Designing an antibody against the ribonuclease P protein

How does an antibody grip a surface where charged and polar side chains lie among hydrophobic ones? Covering nonpolar atoms helps, but every polar group taken out of water needs a new partner. That is the problem at this site on the ribonuclease P protein component of Haemophilus influenzae.

Target sequence: MVKLNFSRELRLLTPIQFKNVFEQPFRASTPEITILARKNNLEHPRLGLTVAKKHLKRAHERNRIKRLVRESFRLSQHRLPAYDFVFVAKNGIGKLDNSAFAQILEKLWQRHIRLAQKS

Starting antibody Fv: VH: EVQLVESGGVLVKPGGSLKLSCAASGFTFSFFFMSWVRQTPEKRLEWVATIYRTGNKKYYTDDVKGRFTVSRDNARNNLFLQMSHLRSEDTGIYYCSRGMSPHYADFWGRGTTLTVSS VL: DIQMTQSPTSLSVSVGETVTITCRISENVNNAVAWYQQKEGKSPQLLVYAASYLADGVPSRFSGSGSGTQYSLKINSLQSEDFGNYYCQHSYSNPHTFGGGTKVEIK

In silico complex, binder last:
């Protein structure tokens, strides 16, 4: 059964898990967003999020970004490789509407998928 | 370059046993899900089995459960299909395939032909 | 088991024509659909995964679409190398089922 939930097992939860990705990541970026990735030893992808206050001062905007990324990942999980992904918000991210944000996320997912197929 | 080379397909009598092999090269084998798919003489494609990256999860189509076992050797980059109690309807070309997920096969081998006939 | 009905079973077309192949599925498969091409004497090759995403290296004249219980593969301006068999597959649940195939041949 292709389940589309975002369960705890799909999350990066510890600083060590994030650090592991940051050490030697594959990177896909736009000016507003970076998605880092590193192969994992699991049977599924995982997602970690970083949305620093310096990029989005208001909590509701940080929560909007987190919700949009989680939703995009949740719906994409069965086409994504078994990598640990870290979403990194950058300057300018708050100016993106939901449609533009979704388009950028899809472009970055596609870049990681293509890179993984060649590994 | 990515390669998947199946072998072991032969003529076997009904009730017989056979082990198919698939040798993988040109990619990090242990990072990919692997599957067996067969093509009947009528050109229908039938999913047979999928084995997850570590080999800890294995799934089969219903009509081969209890007769076929999929396995992998990640140290030697080999995928296997052990078959027993073979039937004429098992006749076909057997392909091994890989995927980044268990849902989509992004590369297929050349196939090996199994004929089950008296 | 989930039923997959692929239509048409065959097409006779000329180079440059637009082809649409449809896969009807007995239940919602959450876009867990792939399309494969098999040229004569060759193994299958992935064209489309997750209903609408082109596999790497697939020409843009191919596109996948659909949701729920109906999915389509479209070939715009068919080329001579596009003749062969096309199969849809769902991977929503076990068993992963293929459609019966569509033979696309030269008119």
């Amino acid at each position: 059964m292709v389940k589309l939930n975002f369960s705890r097992e799909l999350r990066l939860l510890t600083p060590i898990q994030f650090k592991n990705v940051f050490e030697q990541p594959f990177r896909a970026s736009t000016p507003e967003i970076t998605i880092l990735a590193r192969k994992n030893n699991l049977e599924h992808p995982r997602l970690g999020l970083t949305v620093a206050k310096k990029h989005l001062k208001r909590a509701h905007e940080r929560n909007r970004i987190k919700r949009l990324v989680r939703e995009s990942f949740r719906l994409s999980q069965h086409r994504l490789p078994a990598y640990d992904f870290v979403f990194v918000a950058k300057n300018g991210i708050g100016k993106l509407d939901n449609s533009a944000f979704a388009q950028i996320l899809e472009k970055l997912w596609q870049r990681h998928i293509r890179l993984a197929q060649k590994s | 370059e990515v390669q998947l080379v199946e072998s072991g397909g032969v003529l076997v009598k009904p009730g017989g046993s056979l082990k198919l092999s698939c040798a993988a090269s040109g990619f990090t084998f242990s990072f990919f899900f692997m599957s067996w798919v067969r093509q009947t003489p009528e050109k229908r494609l039938e999913w047979v089995a999928t084995i997850y990256r570590t080999g800890n999860k294995k799934y089969y189509t219903d009509d081969v459960k209890g007769r076929f076992t999929v396995s992998r050797d990640n140290a030697r980059n080999n995928l296997f299909l052990q078959m027993s109690h073979l039937r004429s309807e098992d006749t076909g070309i057997y392909y091994c395939s890989r995927g980044m997920s268990p849902h989509y096969a992004d590369f297929w081998g050349r196939g090996t032909t199994l004929t089950v006939s008296s | 088991d989930i039923q997959m009905t692929q239509s048409p079973t065959s097409l006779s077309v000329s180079v440059g024509e637009t082809v649409t192949i449809t896969c009807r599925i007995s239940e919602n498969v959450n876009n867990a659909v792939a399309w494969y091409q098999q040229k004569e004497g060759k193994s299958p090759q992935l064209l489309v995964y997750a209903a609408s995403y082109l596999a790497d290296g697939v020409p843009s004249r191919f596109s996948g679409s659909g949701s729920g219980t109906q999915y389509s593969l479209k070939i715009n301006s068919l080329q001579s190398e596009d003749f062969g068999n096309y199969y849809c597959q769902h991977s929503y649940s076990n068993p992963h089922t293929f459609g019966g195939g569509t033979k696309v041949e030269i008119k």

HC and LC mark the antibody's heavy and light chains, each numbered sequentially. Every structure and effect here is computed, not measured, and comes from comparing predicted interfaces. Each candidate is made from, and judged against, the working design, meaning the best so far.

1. Tighter or looser binding after LC N30F and LC A32K? Prediction: looser. LC N30 lies against target L4, whereas phenylalanine reaches target V2 and K3. LC position 32 leaves target V2 for H78, and HC H103 loses its contact with that histidine. Lysine may crowd this corner, but the two mutations cannot be separated. The starting design stays.

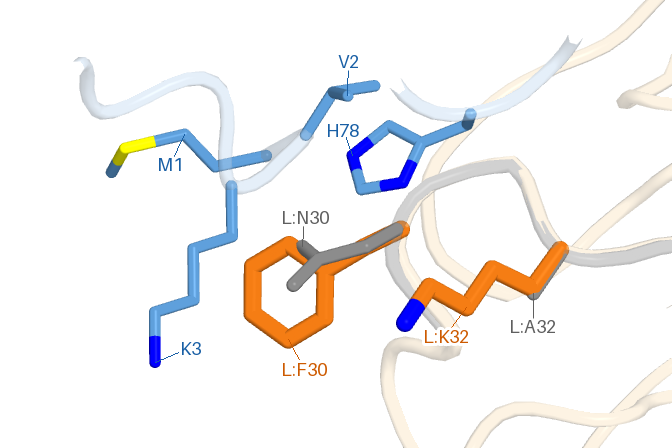
LC N30F and A32K near target M1, V2, K3 and H78, with old side chains gray, new ones orange and target residues blue. In every panel, a dashed line is a polar contact in that particular model; some don't hold up in repeat predictions, and the text doesn't count them.

2. Is binding diminished with LC A32K and LC Y53L? Prediction: yes, greatly. The working design sets LC A32 against target V2 and the LC Y53 ring against target R79. The candidate yields no reliable complex, so its contacts are unknown. Leucine lacks a flat face to offer arginine, though the lysine may share the blame.

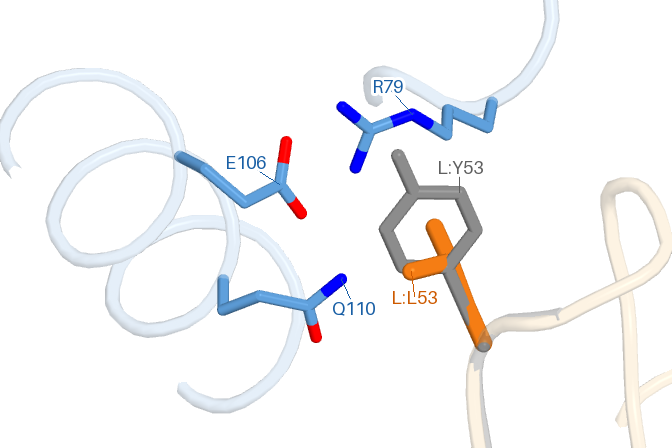
LC Y53L with target R79, E106 and Q110.

3. Where does HC R98Y belong: stronger binder, weaker binder or no change? Prediction: a much weaker binder. HC R98 hydrogen-bonds to the backbone of target Q117, and with tyrosine the model cannot place the antibody with confidence. A rigid ring probably cannot reproduce the reach and donor geometry of arginine.

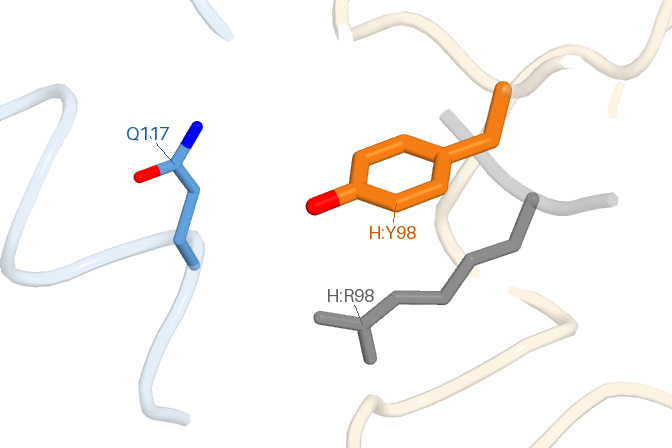
HC R98Y beside target Q117.

4. Does LC Y49H bind more tightly than the working design? Prediction: no, far less tightly. This framework tyrosine rests against target R79 and I113 and hydrogen-bonds to Q110. Histidine gives no dependable binding arrangement, perhaps because it is too short and polar to do both jobs.

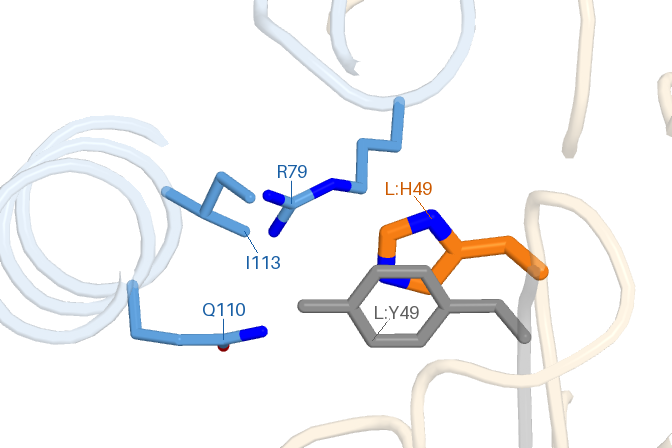
LC Y49H with target R79, Q110 and I113.

5. Is binding lost with LC Y53D and LC L54W? Prediction: yes, it declines sharply, and the docking becomes uncertain. Aspartate might seem a natural partner for target R79, but it removes the ring covering that arginine and brings negative charge near target E106. LC L54 has no consistent target contact, so tryptophan could instead disturb its own loop.

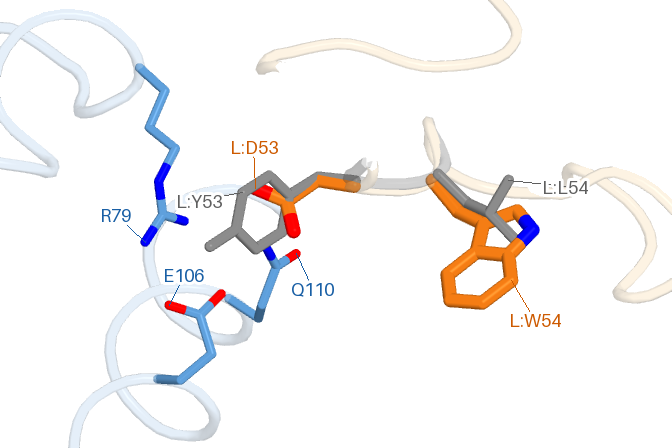
LC Y53D and L54W, shown with target R79, E106 and Q110.

6. Is the candidate with HC Y52T and LC N31G worse at binding? Prediction: no, it is better. Threonine keeps the tyrosine's contact with target E43, and HC Y59 gains a hydrogen bond to that glutamate, possibly because there is more room. LC position 31 makes no lasting contact before or after, while LC Y92 loses contact with target M1 and its backbone bond to V2. Neither mutation earns sole credit, and both enter the working design.

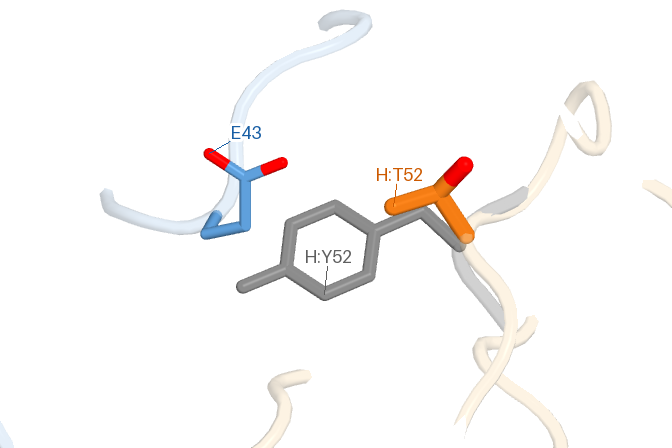
HC Y52T beside target E43.

7. Tighter or looser binding after HC D106Y? Prediction: tighter. Aspartate only grazes target Q117, whereas tyrosine lies against it, plausibly because a broad ring covers glutamine better than a short acid. Elsewhere, LC N30 gains a hydrogen bond to the backbone of target V2, and the LC G31 backbone gains one to target H78. The mutation is carried forward.

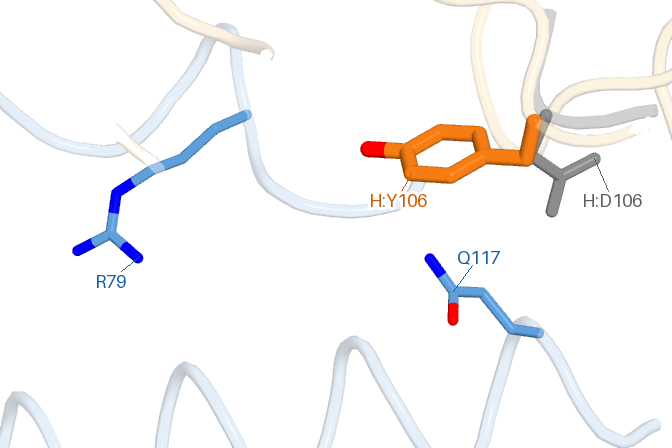
HC D106Y with target R79 and Q117.

8. Do HC R53H and HC Y104N diminish binding? Prediction: yes, severely. HC R53 hydrogen-bonds to the backbones of target N40 and A82, while histidine keeps only the N40 bond. HC Y104 lies against target H78, which asparagine hardly reaches. Both replacements are shorter, and either loss of reach could matter.

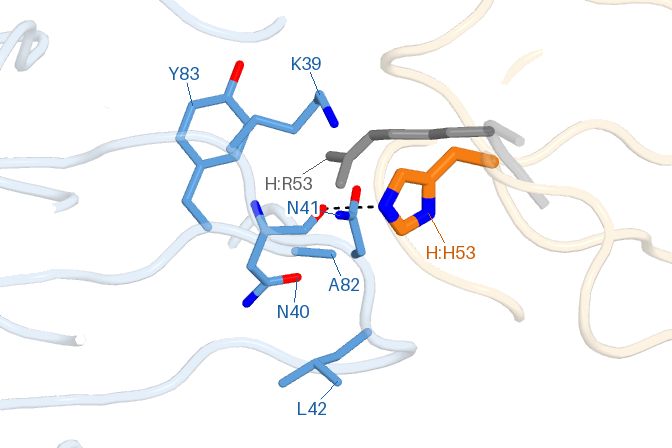
HC R53H among target K39, N40, N41, L42, A82 and Y83.

9. Stronger binder, weaker binder or no change for HC F33Y with HC Y104N? Prediction: a much weaker binder, with no trustworthy model of the complex. HC F33 sits against target E43 and A82, where an added hydroxyl may not fit. Asparagine again removes the ring beside target H78, making it a suspect, although it has not been tested alone.

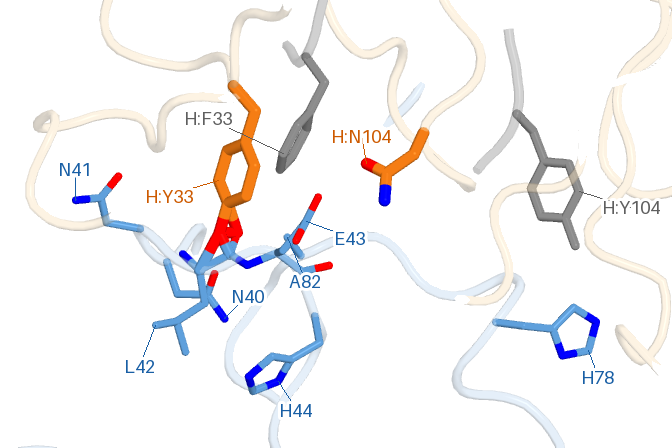
HC F33Y and Y104N with target N40, N41, L42, E43, H78 and A82.

10. Does LC Y53S bind more tightly than the working design? Prediction: no, much less tightly. Tyrosine presses against target R79 and E106, but serine only brushes them and Q110. This single mutation suggests that a hydroxyl is not enough without the ring's size and flat surface.

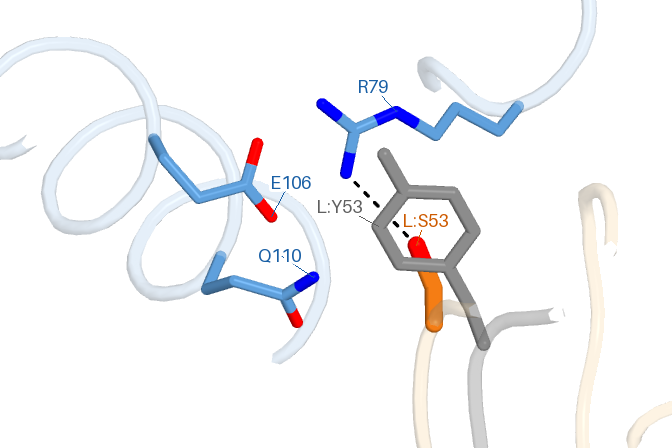
LC Y53S with target R79, E106 and Q110.

11. Is binding lost with HC R53K and HC M100L? Prediction: no, it improves. Lysine keeps the hydrogen bonds to the backbones of target N40 and A82, though it gives up packing against K39 and A82. Leucine retains methionine's contacts with target P81, I113, A116 and Q117, and its backbone bond to A82. A less flexible side chain may suit this largely hydrophobic patch. HC R98 and Y104 also gain hydrogen bonds to target Q117 and H78, respectively. The credit cannot be divided, and both mutations join the working design.

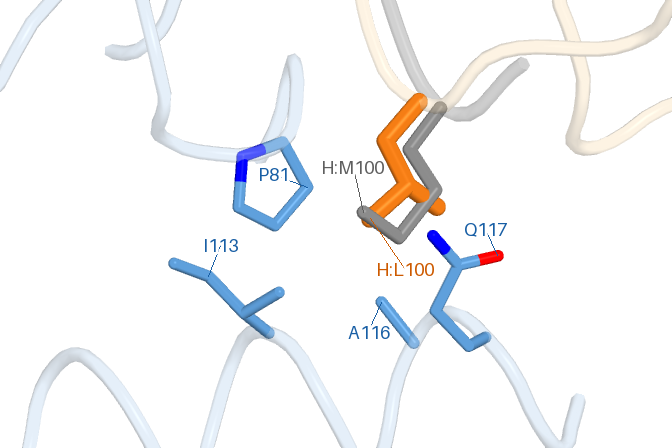
HC M100L among target P81, I113, A116 and Q117.

12. Is the candidate with HC L100Y and HC Y106N worse at binding? Prediction: yes, far worse, and no convincing complex emerges. Tyrosine may overfill the leucine's space between target P81, I113 and A116. Asparagine meanwhile removes the ring from target Q117, so either mutation could be responsible.

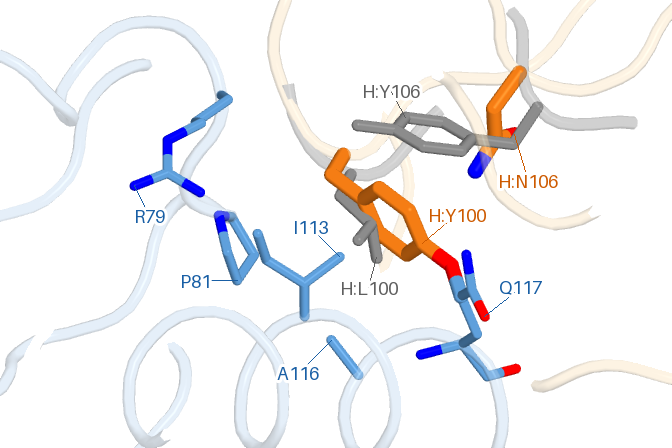
HC L100Y and Y106N with target R79, P81, I113, A116 and Q117.

13. Tighter or looser binding after HC F31L and LC Y53R? Prediction: much looser, with the antibody's placement unresolved. HC F31 contacts target K39 and S119, while LC Y53 rests on target R79 and E106 and now hydrogen-bonds to R79. Both rings go at once, and the new arginine may repel R79 despite the nearby glutamate.

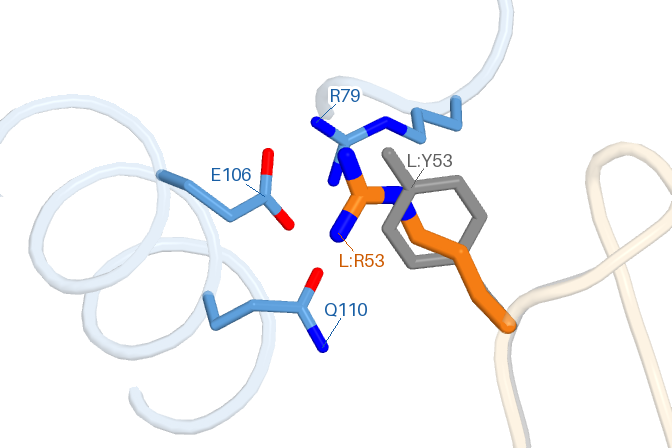
LC Y53R with target R79, E106 and Q110.

14. Is binding diminished with LC Y49R? Prediction: yes, drastically, and no credible pose remains. Arginine has the length that histidine lacks, but it would put positive charge beside target R79 and hydrophobic I113. Together, the two results suggest a need for tyrosine's neutral ring and its reach to target Q110.

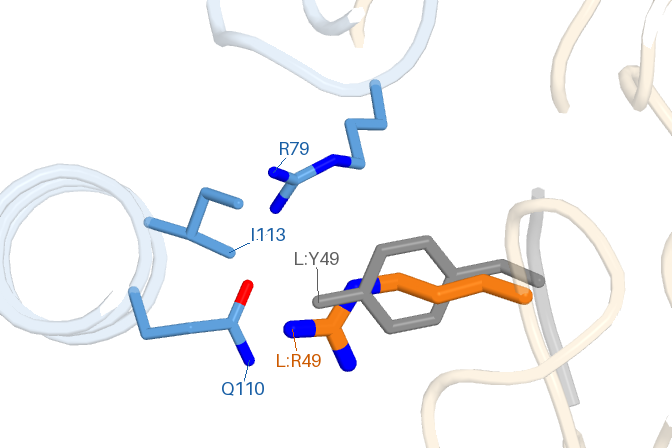
LC Y49R with target R79, Q110 and I113.

15. Which bin suits HC Y104F with LC A32I: stronger, weaker or no change? Prediction: essentially no change. Phenylalanine stays against target R79 but loses tyrosine's packing and hydrogen bond with H78. Isoleucine keeps alanine's contact with target V2 and adds H78, which may compensate. Neither mutation is kept.

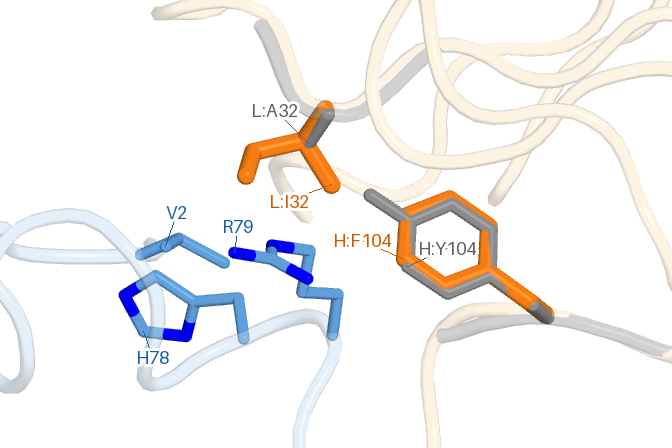
HC Y104F and LC A32I with target V2, H78 and R79.

16. Do HC K58T and HC P102I give tighter binding than the working design? Prediction: no, about as tight. HC position 58 has no regular target contact either way, and isoleucine drops proline's marginal contact with target E43. HC T52 and Y59 let go of E43 while HC K57 packs against it, apparently an even trade. The working design stands.

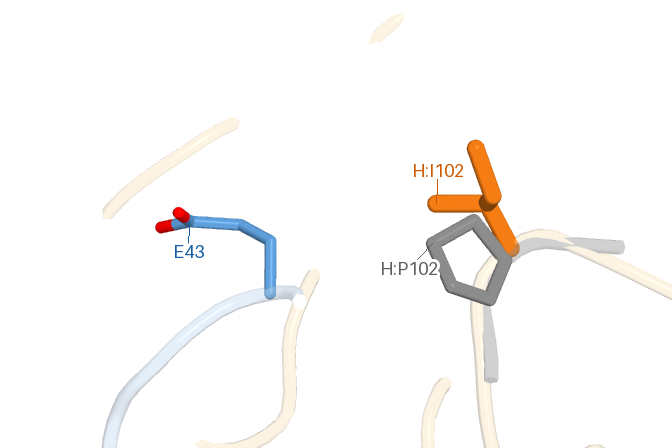
HC P102I shown with target E43.

17. Is binding lost with HC P102I alone? Prediction: no, it is roughly preserved. The faint contact with target E43 again disappears, and the same partners exchange around that glutamate. The rearrangement therefore does not need HC K58T, and neither mutation appears to matter much. Isoleucine is not adopted.

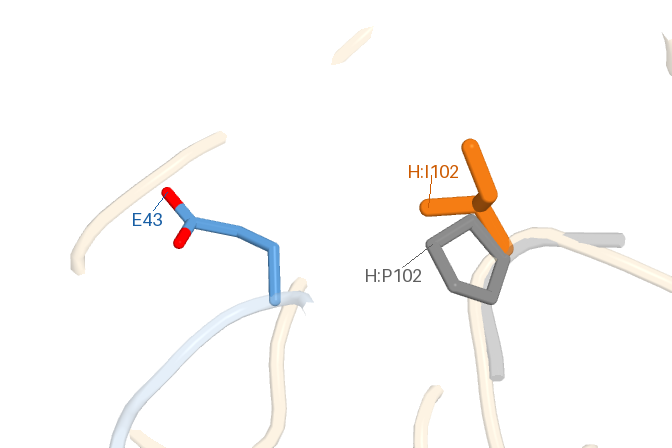
HC P102I as a single mutation, with target E43.

The best design overall is candidate 11, which carries HC Y52T, R53K, M100L and D106Y together with LC N31G. Its interface is modelled with confidence, and it is predicted to bind far better than the starting design.

Final sequence: VH: EVQLVESGGVLVKPGGSLKLSCAASGFTFSFFFMSWVRQTPEKRLEWVATITKTGNKKYYTDDVKGRFTVSRDNARNNLFLQMSHLRSEDTGIYYCSRGLSPHYAYFWGRGTTLTVSS VL: DIQMTQSPTSLSVSVGETVTITCRISENVNGAVAWYQQKEGKSPQLLVYAASYLADGVPSRFSGSGSGTQYSLKINSLQSEDFGNYYCQHSYSNPHTFGGGTKVEIK

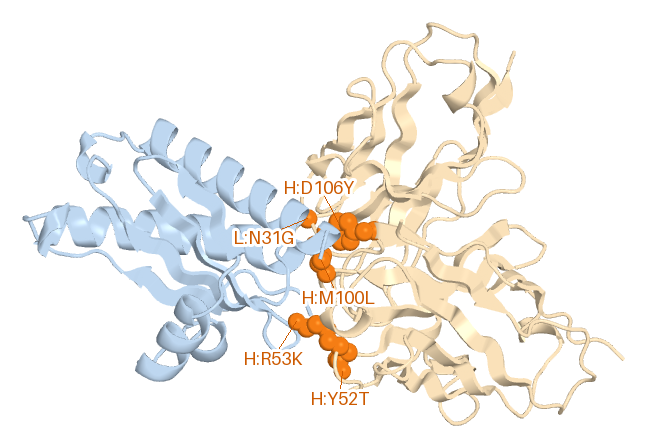
The final complex, with the target pale blue, the antibody pale orange and side chains that differ from the start as orange spheres.

So what does this target want? The predictions favor tyrosines at LC 49 and LC 53, covering target R79 and reaching toward I113, Q110 and E106. They favor an aliphatic side chain at HC 100 against target P81, I113 and A116, with arginine at HC 98 and tyrosine at HC 106 engaging target Q117. On evidence from paired mutations, they also favor a long hydrogen-bond donor at HC 53 for the backbones of target N40 and A82, a ring at HC 104 near target H78 and R79, and threonine at HC 52 beside target E43. HC 58 and HC 102 appear tolerant. The models argue against shrinking or charging the two LC tyrosines and against replacing HC R98 with tyrosine. With less certainty, they discourage lysine at LC 32, a bulky ring at HC 100 and asparagine at HC 104.